Q: The target is a DUF952 domain-containing protein from Teratosphaeriaceae.

Target sequence: MATTSTVRYLYKILSSPPPIPISRTLTPVDAADGFIHLSTAAQTPETASRFFGTSSTLWIVKIDLEKLEAGQGELRWEESKNHGVFAHLYGADVAASAVVEVLEKRRTEGEEWQGLLQGFEV

Starting minibinder: MSFEELKREYEEIVEELLEELGVELSEEHRELVEKLILVFTRHIMRKYSDEAGIQEGIRRFRKMMRMFFESGDYDEVYYFIQLHQ

Computed backbone of the complex, before any changes:
């Protein structure tokens, strides 16, 4: 896991095409938990494999951390049960100005997300 | 409120929403929603110890389930289960 001092980008993993900006009530999970779940480059492959294992297409939204932190809300690095320390954005949406790109990733039968989603920029 | 009483509350919410929204679940999706109810019940009871927290959990469950049923995106149901089980 990368330390917070070395992270330049965060990633939002979605199972459907994202509207931009990304609302904190866009997904049922974020709405239920009360914050936007975000991942580092290092966390993204395993997070996709563990939590999006039923999805054959994912949208990966690359987010500029500095621009995100310059906006409203609070970014907290919190233990997610036994899954590790993840970035959670409280009290704000992900503004369009913080979105660097949106990548559509597809897998075929038998492929695992962890292997397909390597190499994201830190 | 007991685990079984809260679980029943969530089951009732699901049936109300299915009827309201005209949604029919496949066998696979019904099983997934049944597992979600168990996971959500456990999650809320571990997170909150008072009545206000339990009532907040009921409000959040209703909103979340409406979103699931309106979107038809059961990958998000799977995500919640994996995250909180």
């Amino acid at each position: 896991m990368a330390t917070t001092s070395t992270v330049r980008y965060l990633y939002k993993i979605l199972s459907s095409p994202p509207p931009i900006p990304i609302s904190r009530t866009l997904t049922p999970v974020d709405a239920a938990d009360g914050f936007i779940h975000l991942s580092t480059a290092a966390q993204t492959p395993e997070t996709a494999s563990r939590f999006f294992g039923t999805s054959s297409t994912l949208w990966i939204v690359k987010i500029d951390l500095e621009k995100l932190e310059a906006g409203q809300g609070e970014l907290r690095w919190e233990e997610s049960k036994n899954h590790g320390v993840f970035a959670h954005l409280y009290g704000a949406d992900v503004a369009a100005s913080a979105v660097v790109e949106v990548l559509e990733k597809r897998r075929t039968e038998g492929e695992e997300w962890q292997g397909l989603l390597q190499g994201f920029e830190v | 409120m007991s685990f079984e009483e809260l679980k029943r509350e969530y089951e009732e919410i699901v049936e109300e929403l299915l009827e309201e929204l005209g949604v029919e679940l496949s066998e696979e999706h019904r099983e997934l929603v049944e597992k979600l109810i168990l996971v959500f019940t456990r999650h809320i009871m571990r997170k909150y110890s008072d009545e206000a927290g339990i009532q907040e959990g009921i409000r959040r469950f209703r909103k979340m389930m409406r979103m699931f049923f309106e979107s038809g995106d059961y990958d998000e149901v799977y995500y919640f289960i994996q995250l909180h089980q």

A: All structures and binding effects discussed here are computed, not measured.

Q: Does E76H, in the binder's helix 4, make it bind the target better?

A: No, it is predicted to bind worse. E76 hydrogen-bonds to target S15 and rests against target P28. Histidine keeps the proline contact but loses the bond, perhaps because its ring cannot reach the same way. Binder Y79 also leaves target F52.

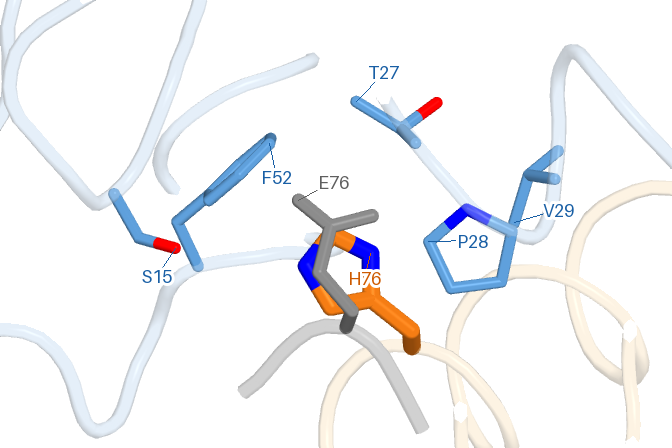
E76H near target S15, P28 and F52, with the old side chain gray, the new one orange and target residues blue. Throughout, dashed lines are the polar contacts of just the one model drawn; the description keeps to bonds found in a majority of the models.

Q: Is M67F, in helix 3, a neutral change?

A: No, the prediction is detrimental. M67 lies across target T27 and P28, whereas phenylalanine meets only P28, and binder M64 loses target A32. A flexible chain probably follows this surface better than a rigid ring.

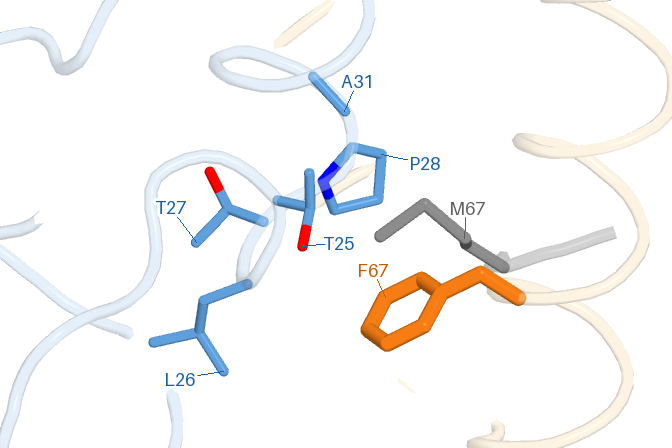
M67F beside target T27, P28 and A31.

Q: Would ordering E76A with L83A, both in helix 4, give me a better binder?

A: No, expect a far worse one. Alanine lacks both the carboxylate that bonds to target S15 and the bulk that leucine sets against target F51. The variant cannot be placed reliably on the target, so its contacts are unknown.

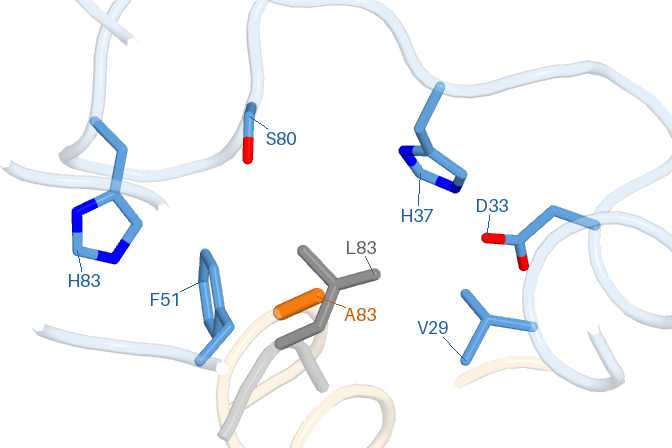
L83A near target V29, F51 and H83.

Q: If the incumbent, the best design so far, acquires M67Q and Q82Y, which way does binding move?

A: Sharply downward, most likely. A polar amide replaces the methionine on target T27 and P28, and a large ring replaces the helix 4 glutamine on target F51. No trustworthy complex emerges to show which matters more.

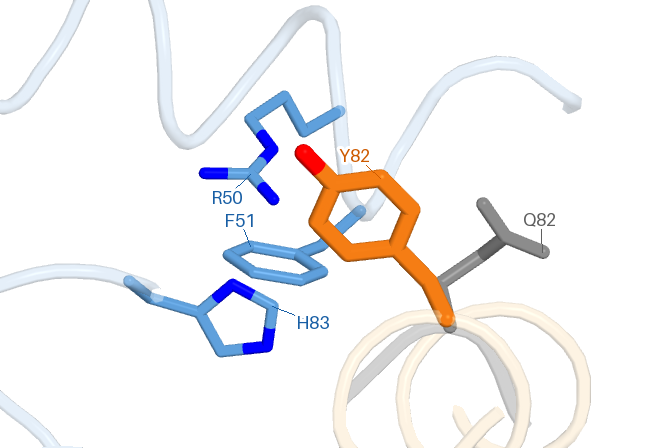
Q82Y, overlaid on the earlier design's pose, near target R50, F51 and H83.

Q: Does D73E with L83F compromise binding?

A: Yes, severely, in the prediction. D73, in the loop before helix 4, bonds to target S15, and L83 touches target F51. Both replacements are larger and might fit poorly, but the binding arrangement is too uncertain to tell.

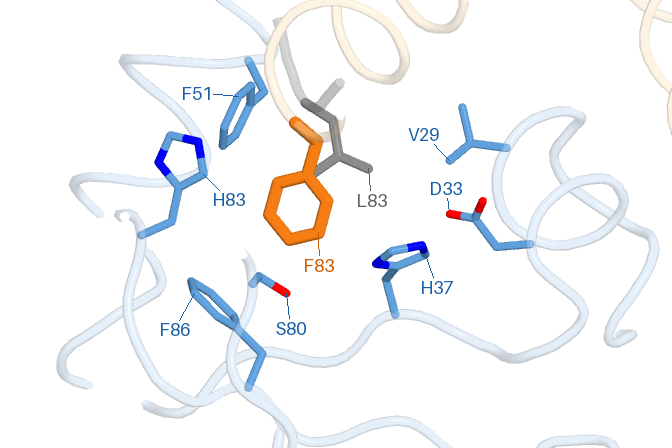
L83F near target H37, F51 and H83.

Q: Does E76I with L83H improve binding?

A: No, computed binding is far worse. Isoleucine cannot make glutamate's bond to target S15, and histidine is more polar than the leucine against target F51. Again, there is no dependable structure to explain the result.

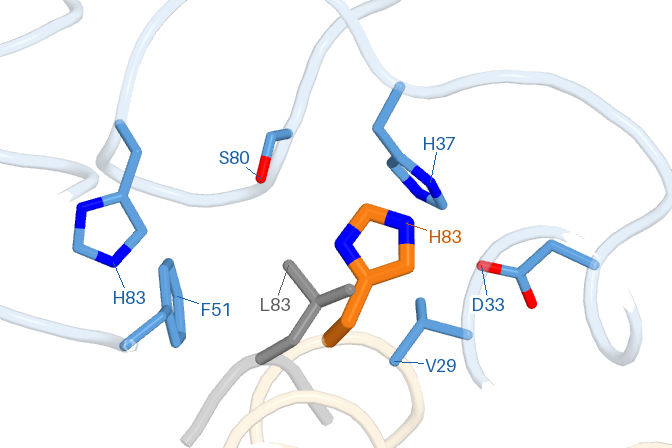
L83H near target D33, F51 and H83.

Q: Is E76Q neutral as far as binding goes?

A: No, it brings a large predicted benefit and becomes the incumbent. Position 76 trades target S15 and P28 for contact with target F52 and a hydrogen bond to the backbone of target F51. Neighbouring binder D75 gains contact with that F51 and bonds to the backbone of target G53 and T54, while binder L83 lets go of the target. Glutamine is about glutamate's size but uncharged and able to donate hydrogen bonds, which may help helix 4 settle against this target loop.

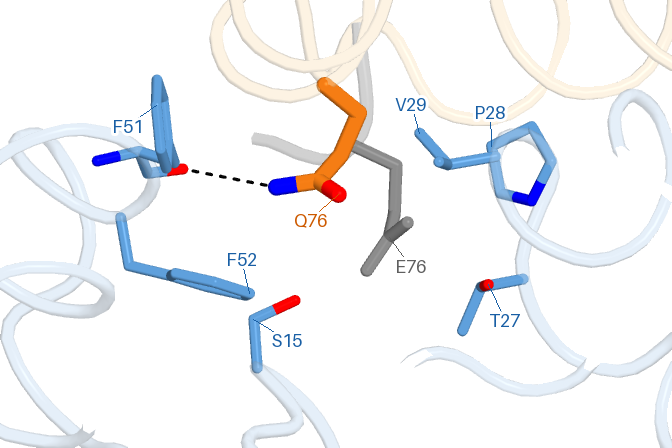
E76Q among target S15, P28, F51 and F52.

Q: Would adding K63M and F68V, both in helix 3, give me a better binder than I have now?

A: Yes, a better one is predicted, and both changes carry forward. M63 meets target T25 and A31 as lysine did, without the charge, and the smaller V68 stays on target P28. Binder Q76 shifts from target F51 and F52 to target P28 and V29, bonding to the latter's backbone, while binder F40 gains target A32. The fit may be closer, but neither change can be credited alone.

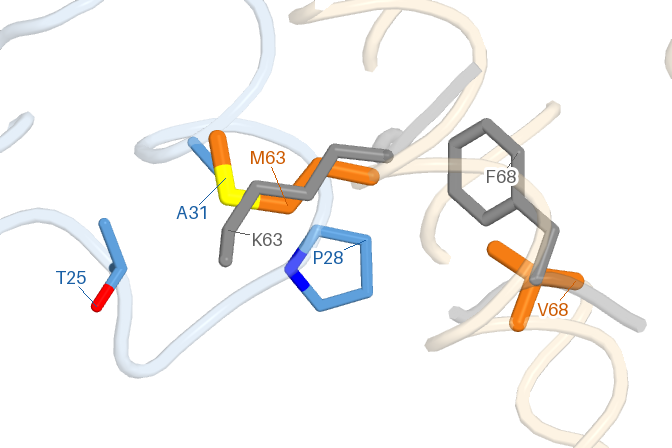
K63M and F68V with target T25, P28 and A31.

Q: Suppose the incumbent acquires M63F. Where does binding go?

A: Probably nowhere; the prediction stays flat, so M63 remains. Phenylalanine covers the same target T25 and A31, suggesting room for a ring but no reward for it.

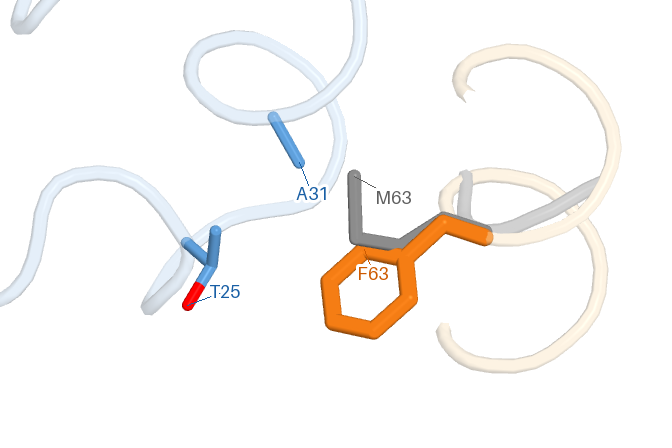
M63F beside target T25 and A31.

Q: Does H43F, in helix 2, compromise binding?

A: No, it is predicted to match the incumbent, which stays. Histidine only grazes target D33, and phenylalanine grazes target A32 and D33. Binder R60 adds a bond to the backbone of target A32, without evident benefit.

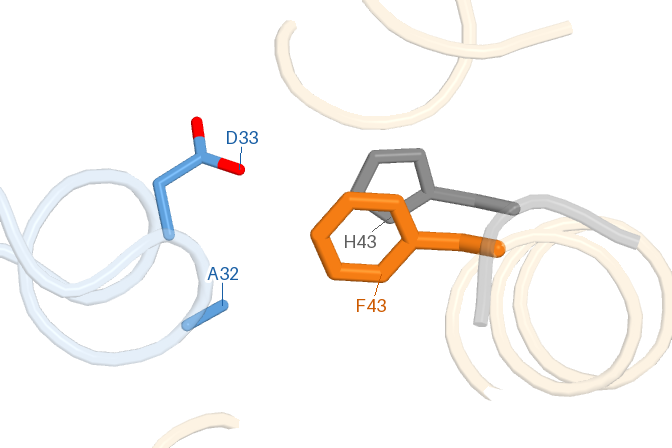
H43F near target A32 and D33.

Q: Does R60K, in helix 3, make it bind better?

A: No, modelled binding stays about the same, and R60 is kept. Lysine retains contact with target A32 but drops arginine's bond to the backbone of target D33, so that bond seems dispensable.

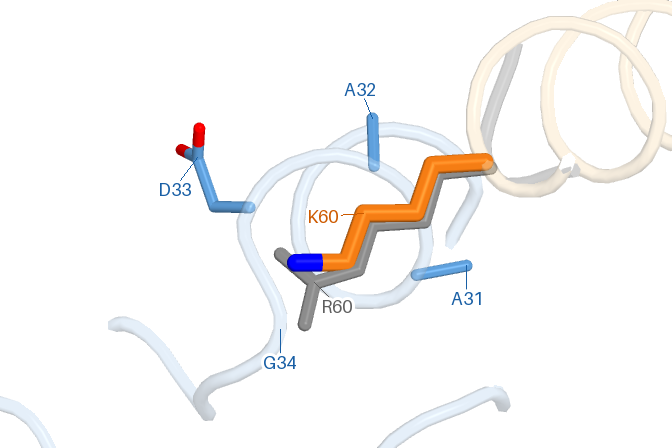
R60K near target A32, D33 and G34.

Q: Is M63V with F80N a neutral pair?

A: No, it is computed to be very detrimental. Valine loses target T25 and only brushes target A31. In helix 4, F80's contact with target A32 gives way to asparagine's faint touches on target V29, A32 and D33. Binder D73 and D75 lose contacts too. Reduced hydrophobic packing is a plausible cause, though this variant cannot separate the changes.

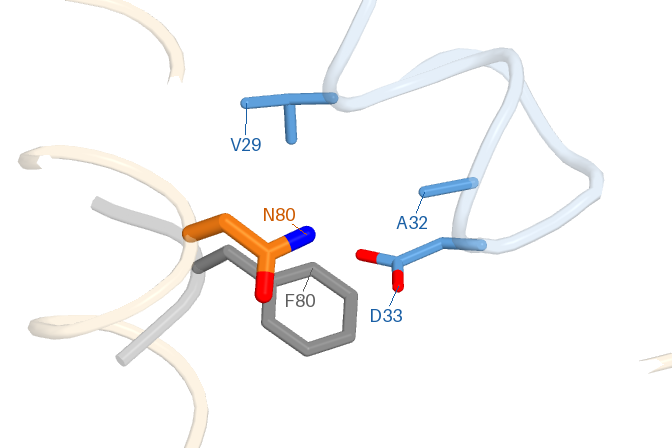
F80N near target V29, A32 and D33.

Q: Would ordering Q76R with Y78F get me a better binder?

A: No, a worse one is expected. Arginine keeps target P28 but exchanges target V29 for F52 and a bond to the F51 backbone. Position 78, also in helix 4, touches target F51 with or without its hydroxyl. Although binder Q82 gains a bond to target R50, binder D73 loses target S15, and binder D75 loses target F52 and G53. Those losses may outweigh the gains.

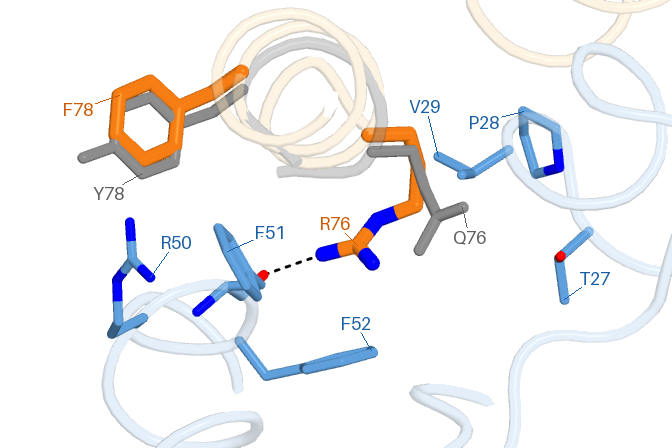
Q76R and Y78F with target P28, V29, F51 and F52.

Q: If the incumbent takes on R60H, which direction does binding move?

A: Downward, according to the prediction. Histidine stays on target A32 and bonds to its backbone instead of that of target D33. Since lysine loses the D33 bond harmlessly, these contacts do not explain the drop.

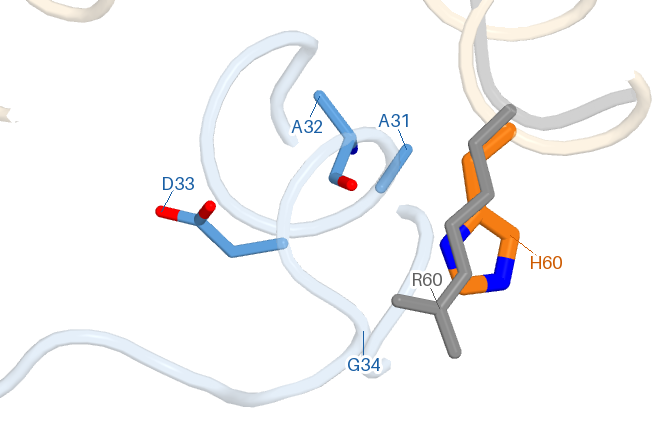
R60H near target A32, D33 and G34.

Q: Does D75Y, in helix 4, compromise binding?

A: Yes, predicted binding suffers. D75 nestles against target F51, F52 and T54, bonding to the G53 and T54 backbone and the T54 side chain. Tyrosine still touches T54 but bonds to the target's F51 and F52 backbone instead, and binder D73 and Y78 lose their contacts. A compact carboxylate seems to suit this loop better.

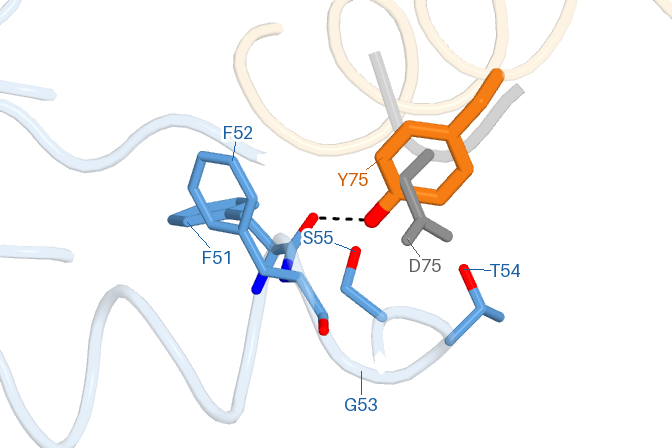
D75Y beside target F51, F52, G53 and T54.

Q: Does K47W, in helix 2, strengthen binding?

A: No, the computed result is about the same, and the incumbent stands. Lysine scarcely reaches target D33, and tryptophan finds no lasting contact, so the position looks peripheral.

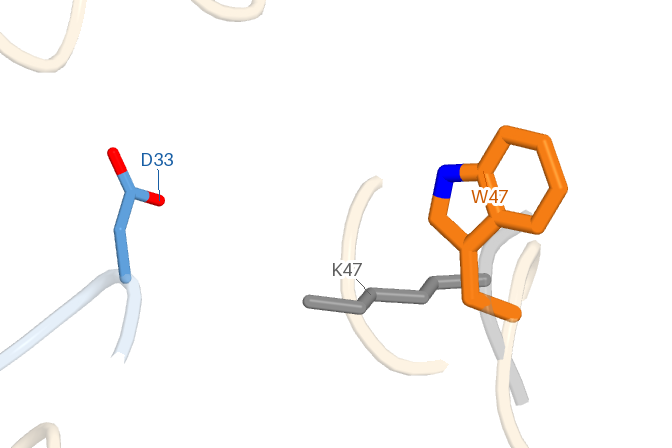
K47W with target D33.

Q: Is V68F with D75T neutral?

A: No, the predicted loss is large. The restored F68 touches target P28 as valine does. Threonine keeps only a bond to target T54 from aspartate's network, and binder Q76 loses its bond to target V29. Binder L83 and H84 regain earlier contacts, apparently without compensating. Either change could contribute.

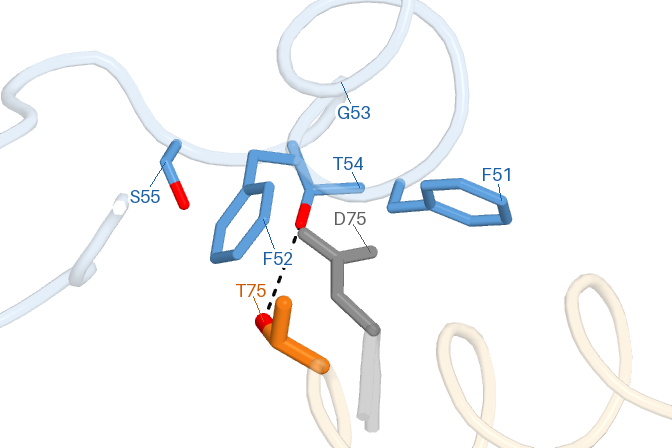
D75T beside target F52, G53 and T54.

Q: Would M67F with Q82Y be a better binder to order?

A: No, it is predicted to be far worse. Tyrosine keeps glutamine's contact with target F51, adds target R50 and bonds to target H83. But F67 loses target T27, binder M63 loses target T25 and A31, and binder M64 loses target A32. That echoes M67F alone in the starting design, though Q82Y may share the blame.

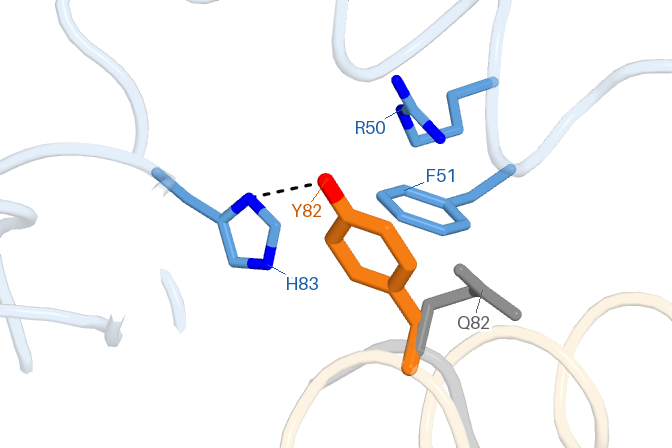
Q82Y among target R50, F51 and H83.

Q: If the incumbent acquires only M63V, which way does binding move?

A: It is expected to stay flat, so M63 is retained. Valine gives up target T25 and just skims target A31, while binder Q82 gains a backbone hydrogen bond with target H83. This tolerance suggests that the earlier M63V and F80N pair suffers from F80N, alone or in combination.

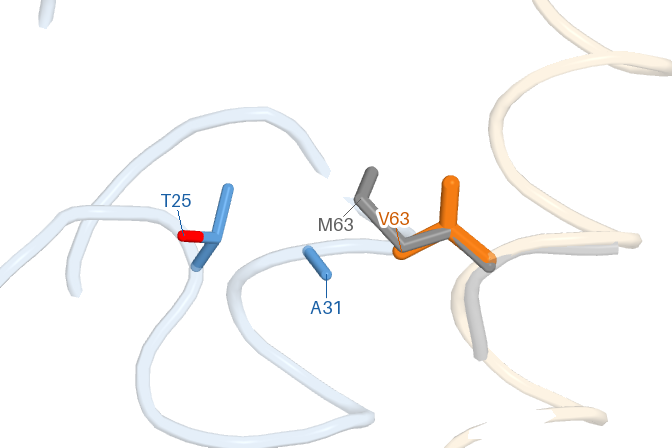
M63V beside target T25 and A31.

Q: Which variant ranks best overall?

A: The one carrying K63M, F68V and E76Q. Its predicted binding is far better than the start's, and its interface is modelled with confidence.

Its sequence: MSFEELKREYEEIVEELLEELGVELSEEHRELVEKLILVFTRHIMRKYSDEAGIQEGIRRFRMMMRMVFESGDYDQVYYFIQLHQ

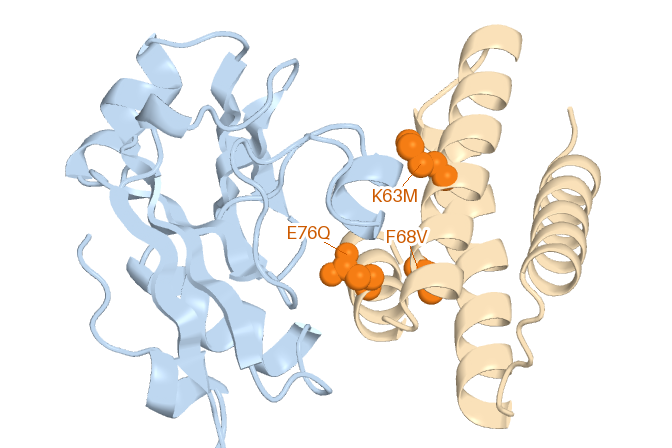
The whole final complex, with the target pale blue, the binder pale orange and side chains that differ from the start as orange spheres.

Q: What does this target want from a binder?

A: The predictions favor hydrophobic cover from helices 3 and 4 over target P28, V29, A32 and F51. Binder M64, M67 and V68 gather around the proline, Y79 spans target V29, F51 and F52, and F80 sits on target A32. Flexible methionine appears preferable at 67, and a large nonpolar side chain at 80. The gain from M63 and V68 is seen only as a pair.

They also favor well-placed polar groups: aspartate at binder 75 for the target's G53 and T54 loop, and above all glutamine at binder 76, whose neutral amide bonds to target backbone. Binder D73 and H84 add bonds to target S15 and D33, respectively.

Binder positions 43, 47 and 63 tolerate the replacements tried on this design without gaining, and 60 accepts arginine or lysine but fares worse with histidine. The predictions argue against phenylalanine at 67, tyrosine at 75, histidine at 76 and probably asparagine at 80, and against adding contacts at the cost of the helix 3 packing or the hydrogen bonds around D75.